# Shaping a minibinder against a hydrogenase maturation protease

The target was a hydrogenase maturation protease from Microbulbifer, possibly a single domain of the full protein. Its binding site was a largely helical surface, with hydrophobic side chains bordered by charged ones. All structures and binding effects described here were computed, not measured.

Target sequence: MTASAIISLGSRYRGDDAVGPHILDSLRAQRLSLPCCIENGGDMPQLLEDWKDRRVTLLDAVMSAEHPPGTVLRLNGLTEEVPPSLCKTSSHGLNLGEALGLARILDRLPRQLSVYAVCGCKFDIGAPLSETVRAAADRITQELLTQLAMEEGGSSCMSNR

Starting binder, 63 residues: MTDEERAERERSRRLLRELVDGKIRPGTPEENALIEEVARREFPNPRQRRLFRRFLAEVRRRR

Predicted starting complex, target first:
Amino acid sequence: MTASAIISLGSRYRGDDAVGPHILDSLRAQRLSLPCCIENGGDMPQLLEDWKDRRVTLLDAVMSAEHPPGTVLRLNGLTEEVPPSLCKTSSHGLNLGEALGLARILDRLPRQLSVYAVCGCKFDIGAPLSETVRAAADRITQELLTQLAMEEGGSSCMSNR
Amino acid sequence: MTDEERAERERSRRLLRELVDGKIRPGTPEENALIEEVARREFPNPRQRRLFRRFLAEVRRRR
């Protein structure tokens, strides 16, 4: 099976930009066995190397005028056009559309890219994760746990047979 | 697009990929100037161009 990774974009110390790291912490607290979990604070070269040829779940925070804080945008990063709201980067400075454009030209794309982007409202250094974004993070965490359990159950079934 | 323009774009993208893959290593001011012109052409967005430069620099540092 193709190797999987869960990659968070954002800073732990900048309010709602911490939504990805928050989700990773929650997954680690609830499971002993996870796909490779990577925290990326806006390092493009590292992102392109980490996601190449992997099945990737990407967790990101965005600022959007079109959606209230706590809204979760879900897309297939390889087959769908990146919406304008994801092209306006959060405080970490990485634009997903630009990253994908670069990756295509440089032959550095992941095998699969599932994007969860949470619309945030507070990105100041030292700000806590806002309540609405934390609630969205908890929903994404449960969704990912369910997906991981389904994959483990199928794998466990094949292994025991 | 003309055949010449298409061929030039293909050469430009190949150059960028070979640089990232470590297959070529420019060493003269003229070679570095050519790389900058190619990057400006392939990445007209200045932010994307800066990201490419950072990516290239990091890849070269690791070698």

At the start, the binder's first helix lay against target I105, L106 and R108. Its third helix reached from target E98 and L102 across to M44, P45 and their neighbors. Each round mutated the best design so far, and every mutation named below was in the binder.

## The loop and the adjoining helices

Round 1 made F43G, removing a loop phenylalanine that rested on target L102 and I105. After this mutation, the binder was predicted to bind more loosely, and F43 was retained. The variant could not be placed reliably on the target. Glycine probably both emptied a hydrophobic contact and made the loop more flexible.

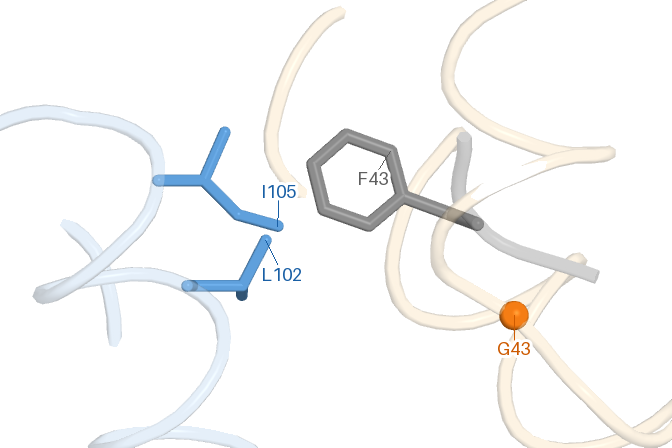
F43G beside target L102 and I105, with the old side chain in gray, the new residue in orange and target residues in blue. Only one of the repeated predictions is pictured each time, with dashes for its possible hydrogen bonds; the description keeps to bonds found in a majority of the models.

Round 2 introduced L51Y in the third helix, where leucine touched target M44 and E98. With L51Y included, the binder was expected to outbind the starting design, and it became the best design so far. Tyrosine kept target M44 and reached P45 and L94 in place of E98, while binder F43 gained target L106. The ring's longer reach may have outweighed the contacts lost by binder F52, F55 and E58.

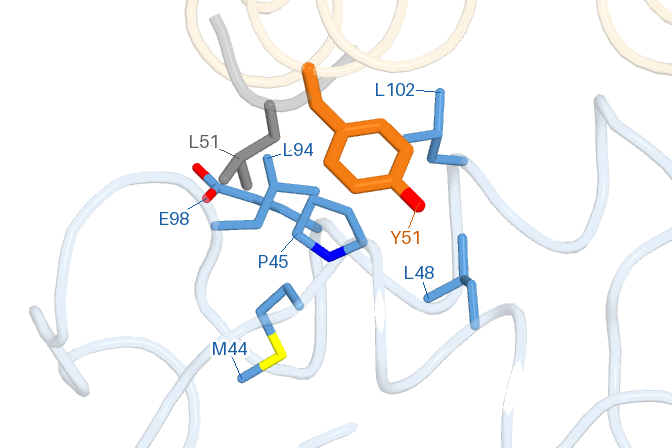
L51Y among target M44, P45, L48, L94, E98 and L102.

Round 3 tested R13M in the first helix, replacing an arginine that leaned on target I105. The mutation rendered the modelled binder less potent at binding and was dropped. No dependable bound arrangement emerged, so contacts could not explain the result.

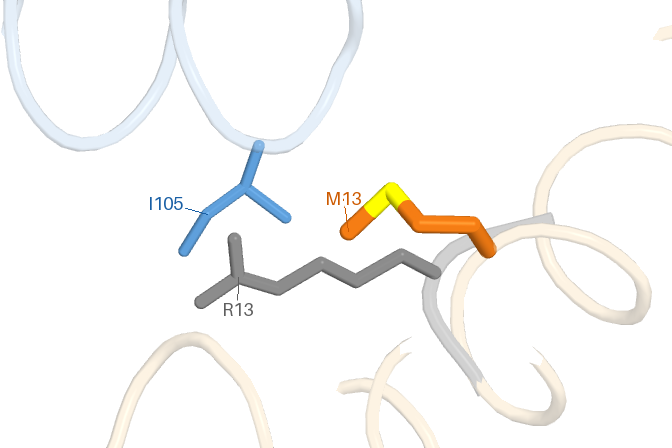
R13M near target I105, with the variant superimposed on the earlier design's pose.

Round 4 made F43Y, adding a hydroxyl to the ring that now contacted target L102, I105 and L106. The sequence containing F43Y was predicted to bind far more loosely, and phenylalanine stayed. The variant's position on the target was uncertain. A plausible cause was the cost of burying a polar group among aliphatic side chains that offered it no hydrogen bond.

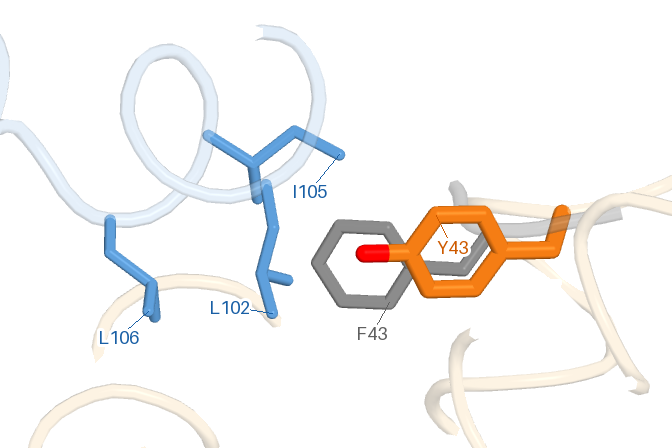
F43Y with target L102, I105 and L106.

Round 5 combined R17Q and Y51V. Binder R17, in the first helix, hydrogen-bonded to the backbone of target I105 and touched L106 and D107; binder Y51 lay on target M44, P45 and L94. With this pair in place, predicted affinity increased, and both mutations were carried forward.

The binder shifted on the target. Its Q17 hydrogen-bonded to target R108 and the L106 backbone, and its V51 met target E98. Binder L16 and V20 gained target L106 and R108, respectively, and binder R13 exchanged packing on target I105 for a bond to its backbone. Binder N45 and R47 lost polar links to target E98. Better seating of the first helix may have paid for those losses, but neither mutation could be credited alone.

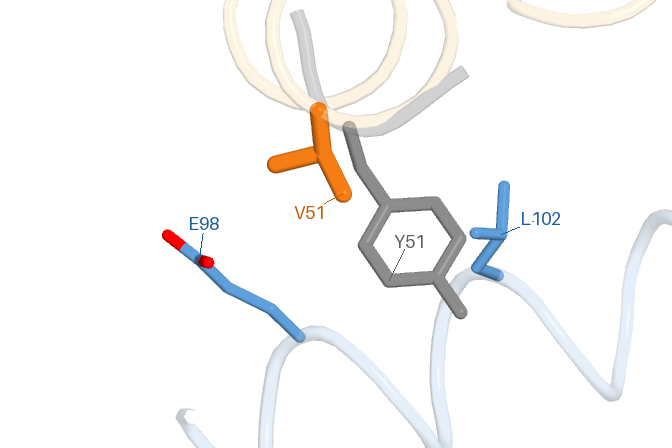
Y51V near target E98 and L102, with the old binder superimposed on the new pose.

Round 6 introduced Q48M in the third helix, where glutamine only grazed target I105. The calculations indicated that Q48M strongly favored complex formation, and the variant became the best design so far. Methionine settled against target G101 and L102, and binder V51 also reached that leucine. A helical glycine leaves room on a protein's surface, which the flexible, nonpolar methionine probably filled better than an amide could.

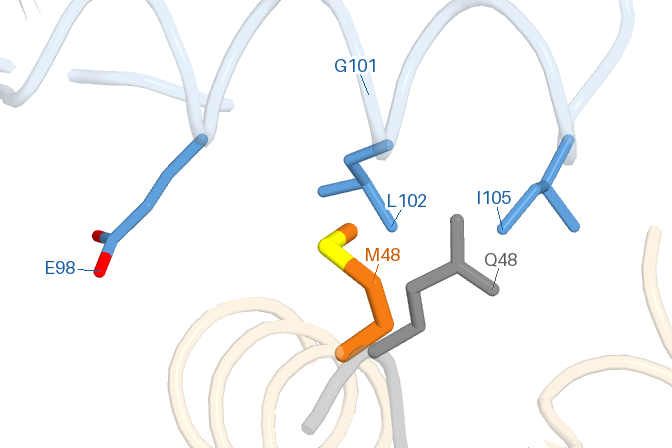
Q48M among target E98, G101, L102 and I105.

## Around target I105 and L106

Round 7 reversed a charge with R13E, where arginine hydrogen-bonded to the backbone of target I105. After R13E, the binder was expected to bind more loosely, so arginine remained. Glutamate found no lasting partner, and binder V51 lost target L102. Neither glutamate nor the earlier methionine could donate a side-chain hydrogen bond, which may explain the preference for arginine beside this stretch of backbone.

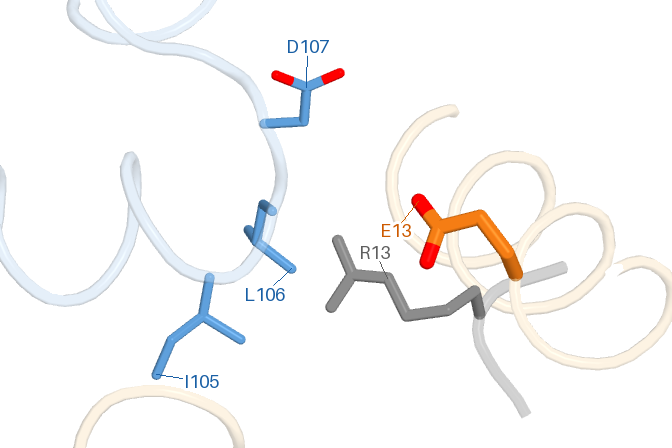
R13E beside target I105, L106 and D107.

Round 8 brought together L16A, V51Y and V59A. Binder L16 touched target L106, binder V51 touched target E98 and L102, and binder V59 touched target P45. With all three included, the binder was predicted to fall far short of the best design so far, and none was kept.

Binder A16 only brushed target I105 and L106, binder Y51 met target M44, and binder A59 made no stable contact. The first helix's hydrogen bonds also rearranged. Trimming two hydrophobic side chains probably cost packing. Tyrosine had helped in round 2, in a different sequence context, and its share in this result was unknown.

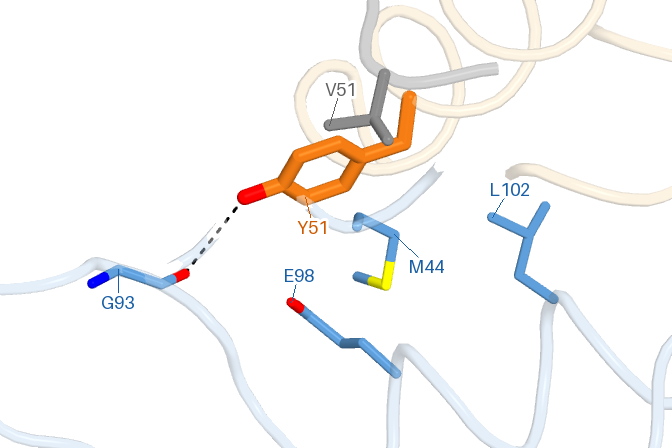
V51Y near target M44, G93, E98 and L102, with the old binder overlaid on the new pose.

Round 9 changed the leucine against target L106 on its own, with L16T. This rendered the binder less potent in the predictions, and L16 was retained. Threonine scarcely reached target L106, binder R13 lost its backbone hydrogen bond, and binder V51 lost target L102. The position appeared to need more nonpolar reach than threonine or alanine supplied.

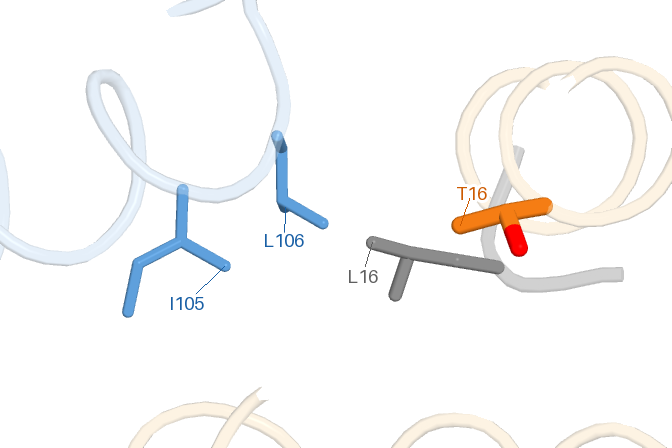
L16T with target I105 and L106.

## The second helix and the polar rim

Round 10 made E42R in the second helix, where glutamate lay just within reach of target I105. The sequence containing E42R bound more loosely in the calculations and was set aside. Arginine did pack against target I105, but binder R13 lost its bond to that residue's backbone. The new contact may have been worth less than the one lost, or the two arginines may have repelled each other.

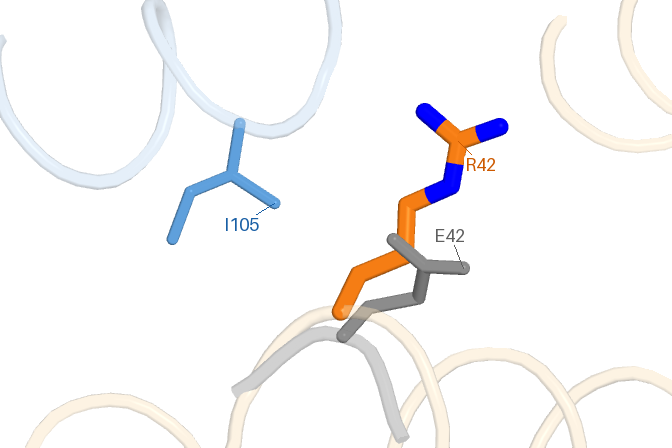
E42R next to target I105.

Round 11 joined E42R to R54Y and R62W in the third helix. Binder E42 skimmed target I105, and binder R54 formed a salt bridge with target E98. Binder R62 rested on target P45, hydrogen-bonded to Q46 and paired with E49. Under these mutations, computed affinity decreased sharply, and the set was discarded.

Neither aromatic residue held a target contact, and binder R42 only grazed target I105. Binder R13 again lost its hydrogen bond. Losing charge pairing along the acidic rim could have added to the penalty already seen for E42R.

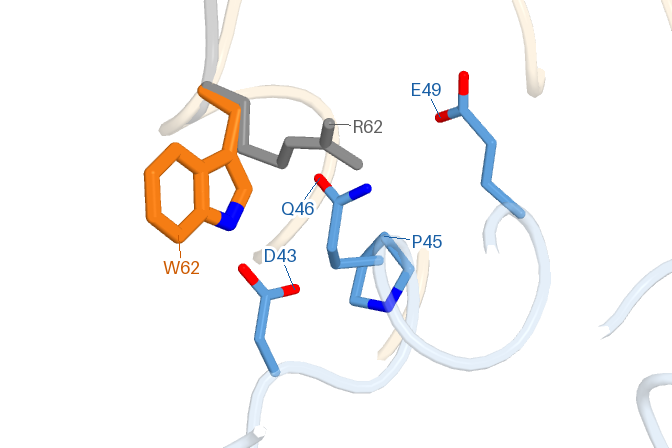
R62W with target D43, P45, Q46 and E49.

Round 12 tested V38A at a second-helix position with no consistent target contact. The calculations indicated that it was roughly neutral toward complex formation, and it was not adopted in this round. Alanine also stayed clear of the target. Binder Q17 moved its backbone hydrogen bond from target L106 to I105, and binder R13 switched from bonding to packing, while binder L16 lost target L106. The two arrangements were apparently of similar value.

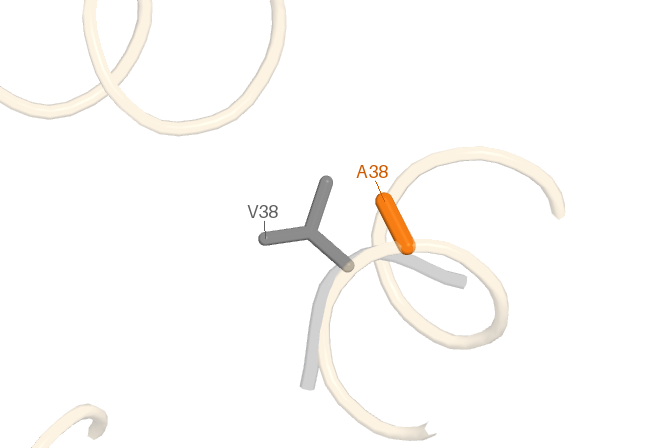
V38A, with the old binder overlaid on the new pose and no target residue near enough to draw.

Round 13 introduced D21Y, R47Y and R62Y. Binder D21 formed a salt bridge with target R108, binder R47 lightly touched target E98, and binder R62 engaged target P45, Q46 and E49. After these mutations, the binder was predicted to bind more loosely, and they were dropped.

Binder Y21 lay against target L106 and R108, and binder Y47 packed against and hydrogen-bonded to target E98. However, binder Y62 had no steady partner, and binder Q17 lost its bond to target R108. The aromatic contacts seemingly did not repay the lost polar interactions.

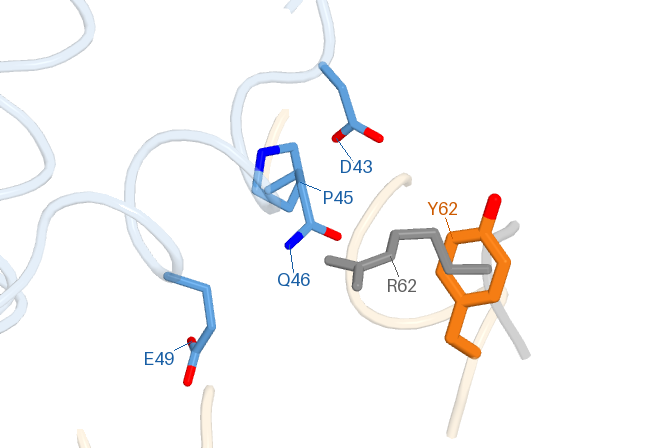
R62Y with target D43, P45, Q46 and E49.

## The third helix and the hydrophobic center

Round 14 paired E58I with V59K. Both original residues touched target P45, and the glutamate sat near the like charge of target D43. With these included, the binder was expected to track the best design so far closely, and they were not kept.

Binder I58 contacted target P45, G93 and L94, while binder K59 preserved the contact with target P45. However, binder R62 lost its salt bridge to target E49, and binder D21 approached that same acid. Relief of one repulsion may have been offset by these changes elsewhere.

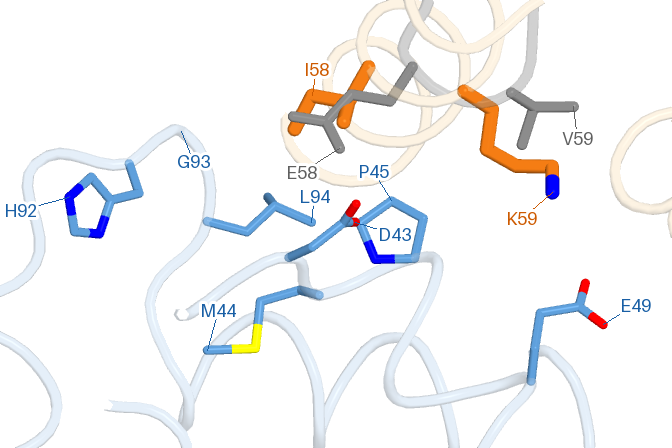
E58I and V59K among target D43, M44, P45, E49, H92, G93 and L94.

Round 15 combined L16A and F43I. The leucine had rested on target L106, and the phenylalanine on target L102 and I105. The pair rendered the modelled binder far less potent at binding and was rejected. Binder A16 lost touch with the target, binder I43 reached only target I105, and binder R13 lost its hydrogen bond. Thinner coverage of the hydrophobic patch was the likely cause, though the two contributions could not be separated.

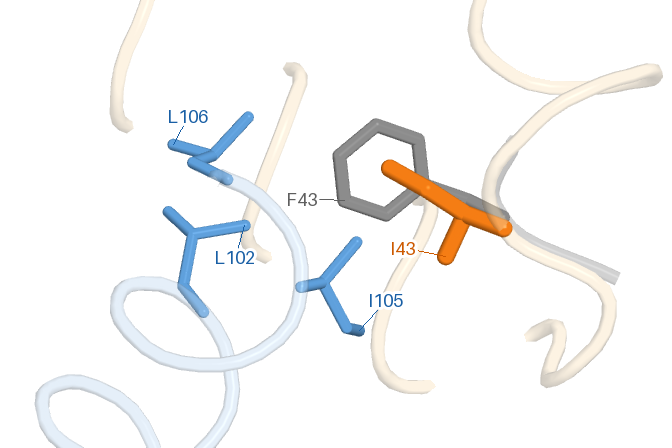
F43I with target L102, I105 and L106.

Round 16 made R54E, reversing the charge of the arginine paired with target E98. The sequence containing R54E was computed to bind more loosely and was not carried forward. The salt bridge disappeared, and glutamate found no replacement. The penalty could have come from the missing bridge or from adding negative charge near an acidic surface.

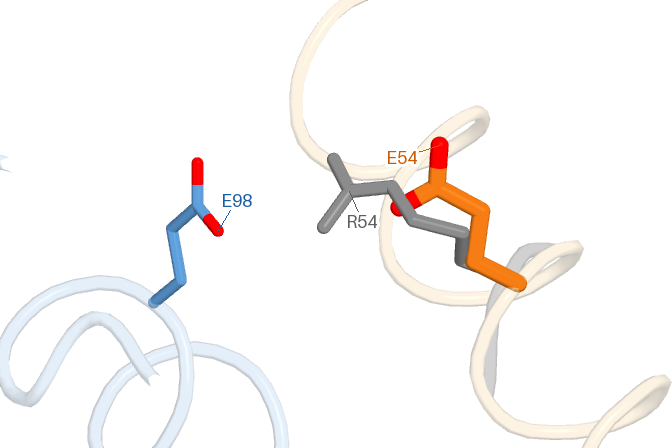
R54E opposite target E98.

Round 17 combined V38A, R53W and R54A. Binder V38 and R53 had no persistent target contacts, whereas binder R54 paired with target E98. With these mutations, predicted affinity increased, and all three were kept.

None of the new residues steadily touched the target, and the first helix's contacts rearranged as they had with V38A alone, so contacts did not explain the gain. Since V38A had been neutral, one or both of the other mutations probably contributed. The salt bridge was dispensable here, which suggested that R54E had suffered from its added negative charge.

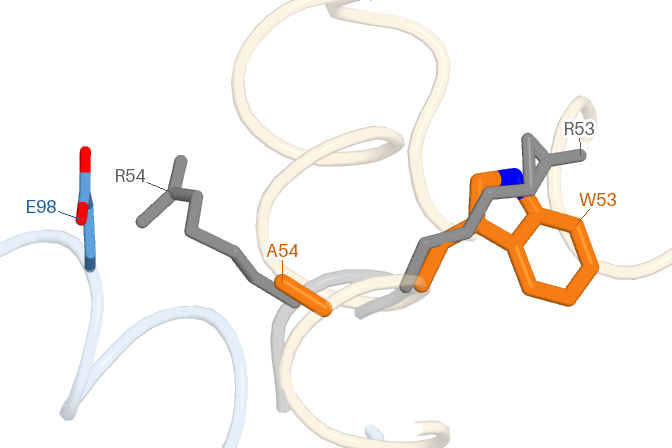
R54A and R53W with target E98.

## The complete interface

The design from round 17 was the best overall and was predicted to bind far better than the start. It differed from the starting sequence by R17Q, V38A, Q48M, L51V, R53W and R54A.

Final binder: MTDEERAERERSRRLLQELVDGKIRPGTPEENALIEEAARREFPNPRMRRVFWAFLAEVRRRR

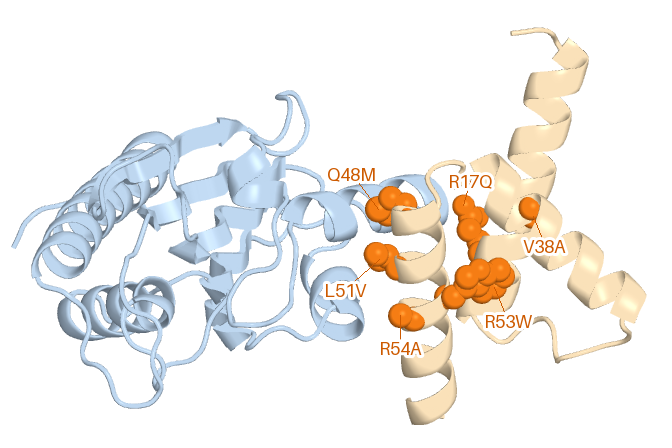
The whole final complex, with the target in pale blue, the binder in pale orange and side chains that differ from the start as orange spheres.

The predictions favored thorough nonpolar coverage of target G101, L102, I105 and L106. Binder V20, F43, M48, V51, F52 and F55 supplied it, with F55 extending to target M44, P45 and L48. The clearest preferences were methionine at binder position 48, the only large gain from a single mutation, and phenylalanine at 43. Leucine was preferred at binder position 16, although its direct contact came and went. At binder position 51, tyrosine outperformed leucine early on, and valine was favored in combination with Q17.

Around this center, the favored designs kept polar partners: binder R13 beside target I105, binder Q17 bonded to the neighboring target backbone, binder D21 opposite target R108, and binder R47 and R62 near the target's acids, ultimately E98 and D43. Binder position 54 did not need a salt bridge in the final sequence.

The predictions disfavored glycine or tyrosine at binder position 43, shorter side chains at 16, methionine or glutamate at 13, arginine at 42 and glutamate at 54. They also disfavored both combinations that replaced binder R62 with an aromatic residue.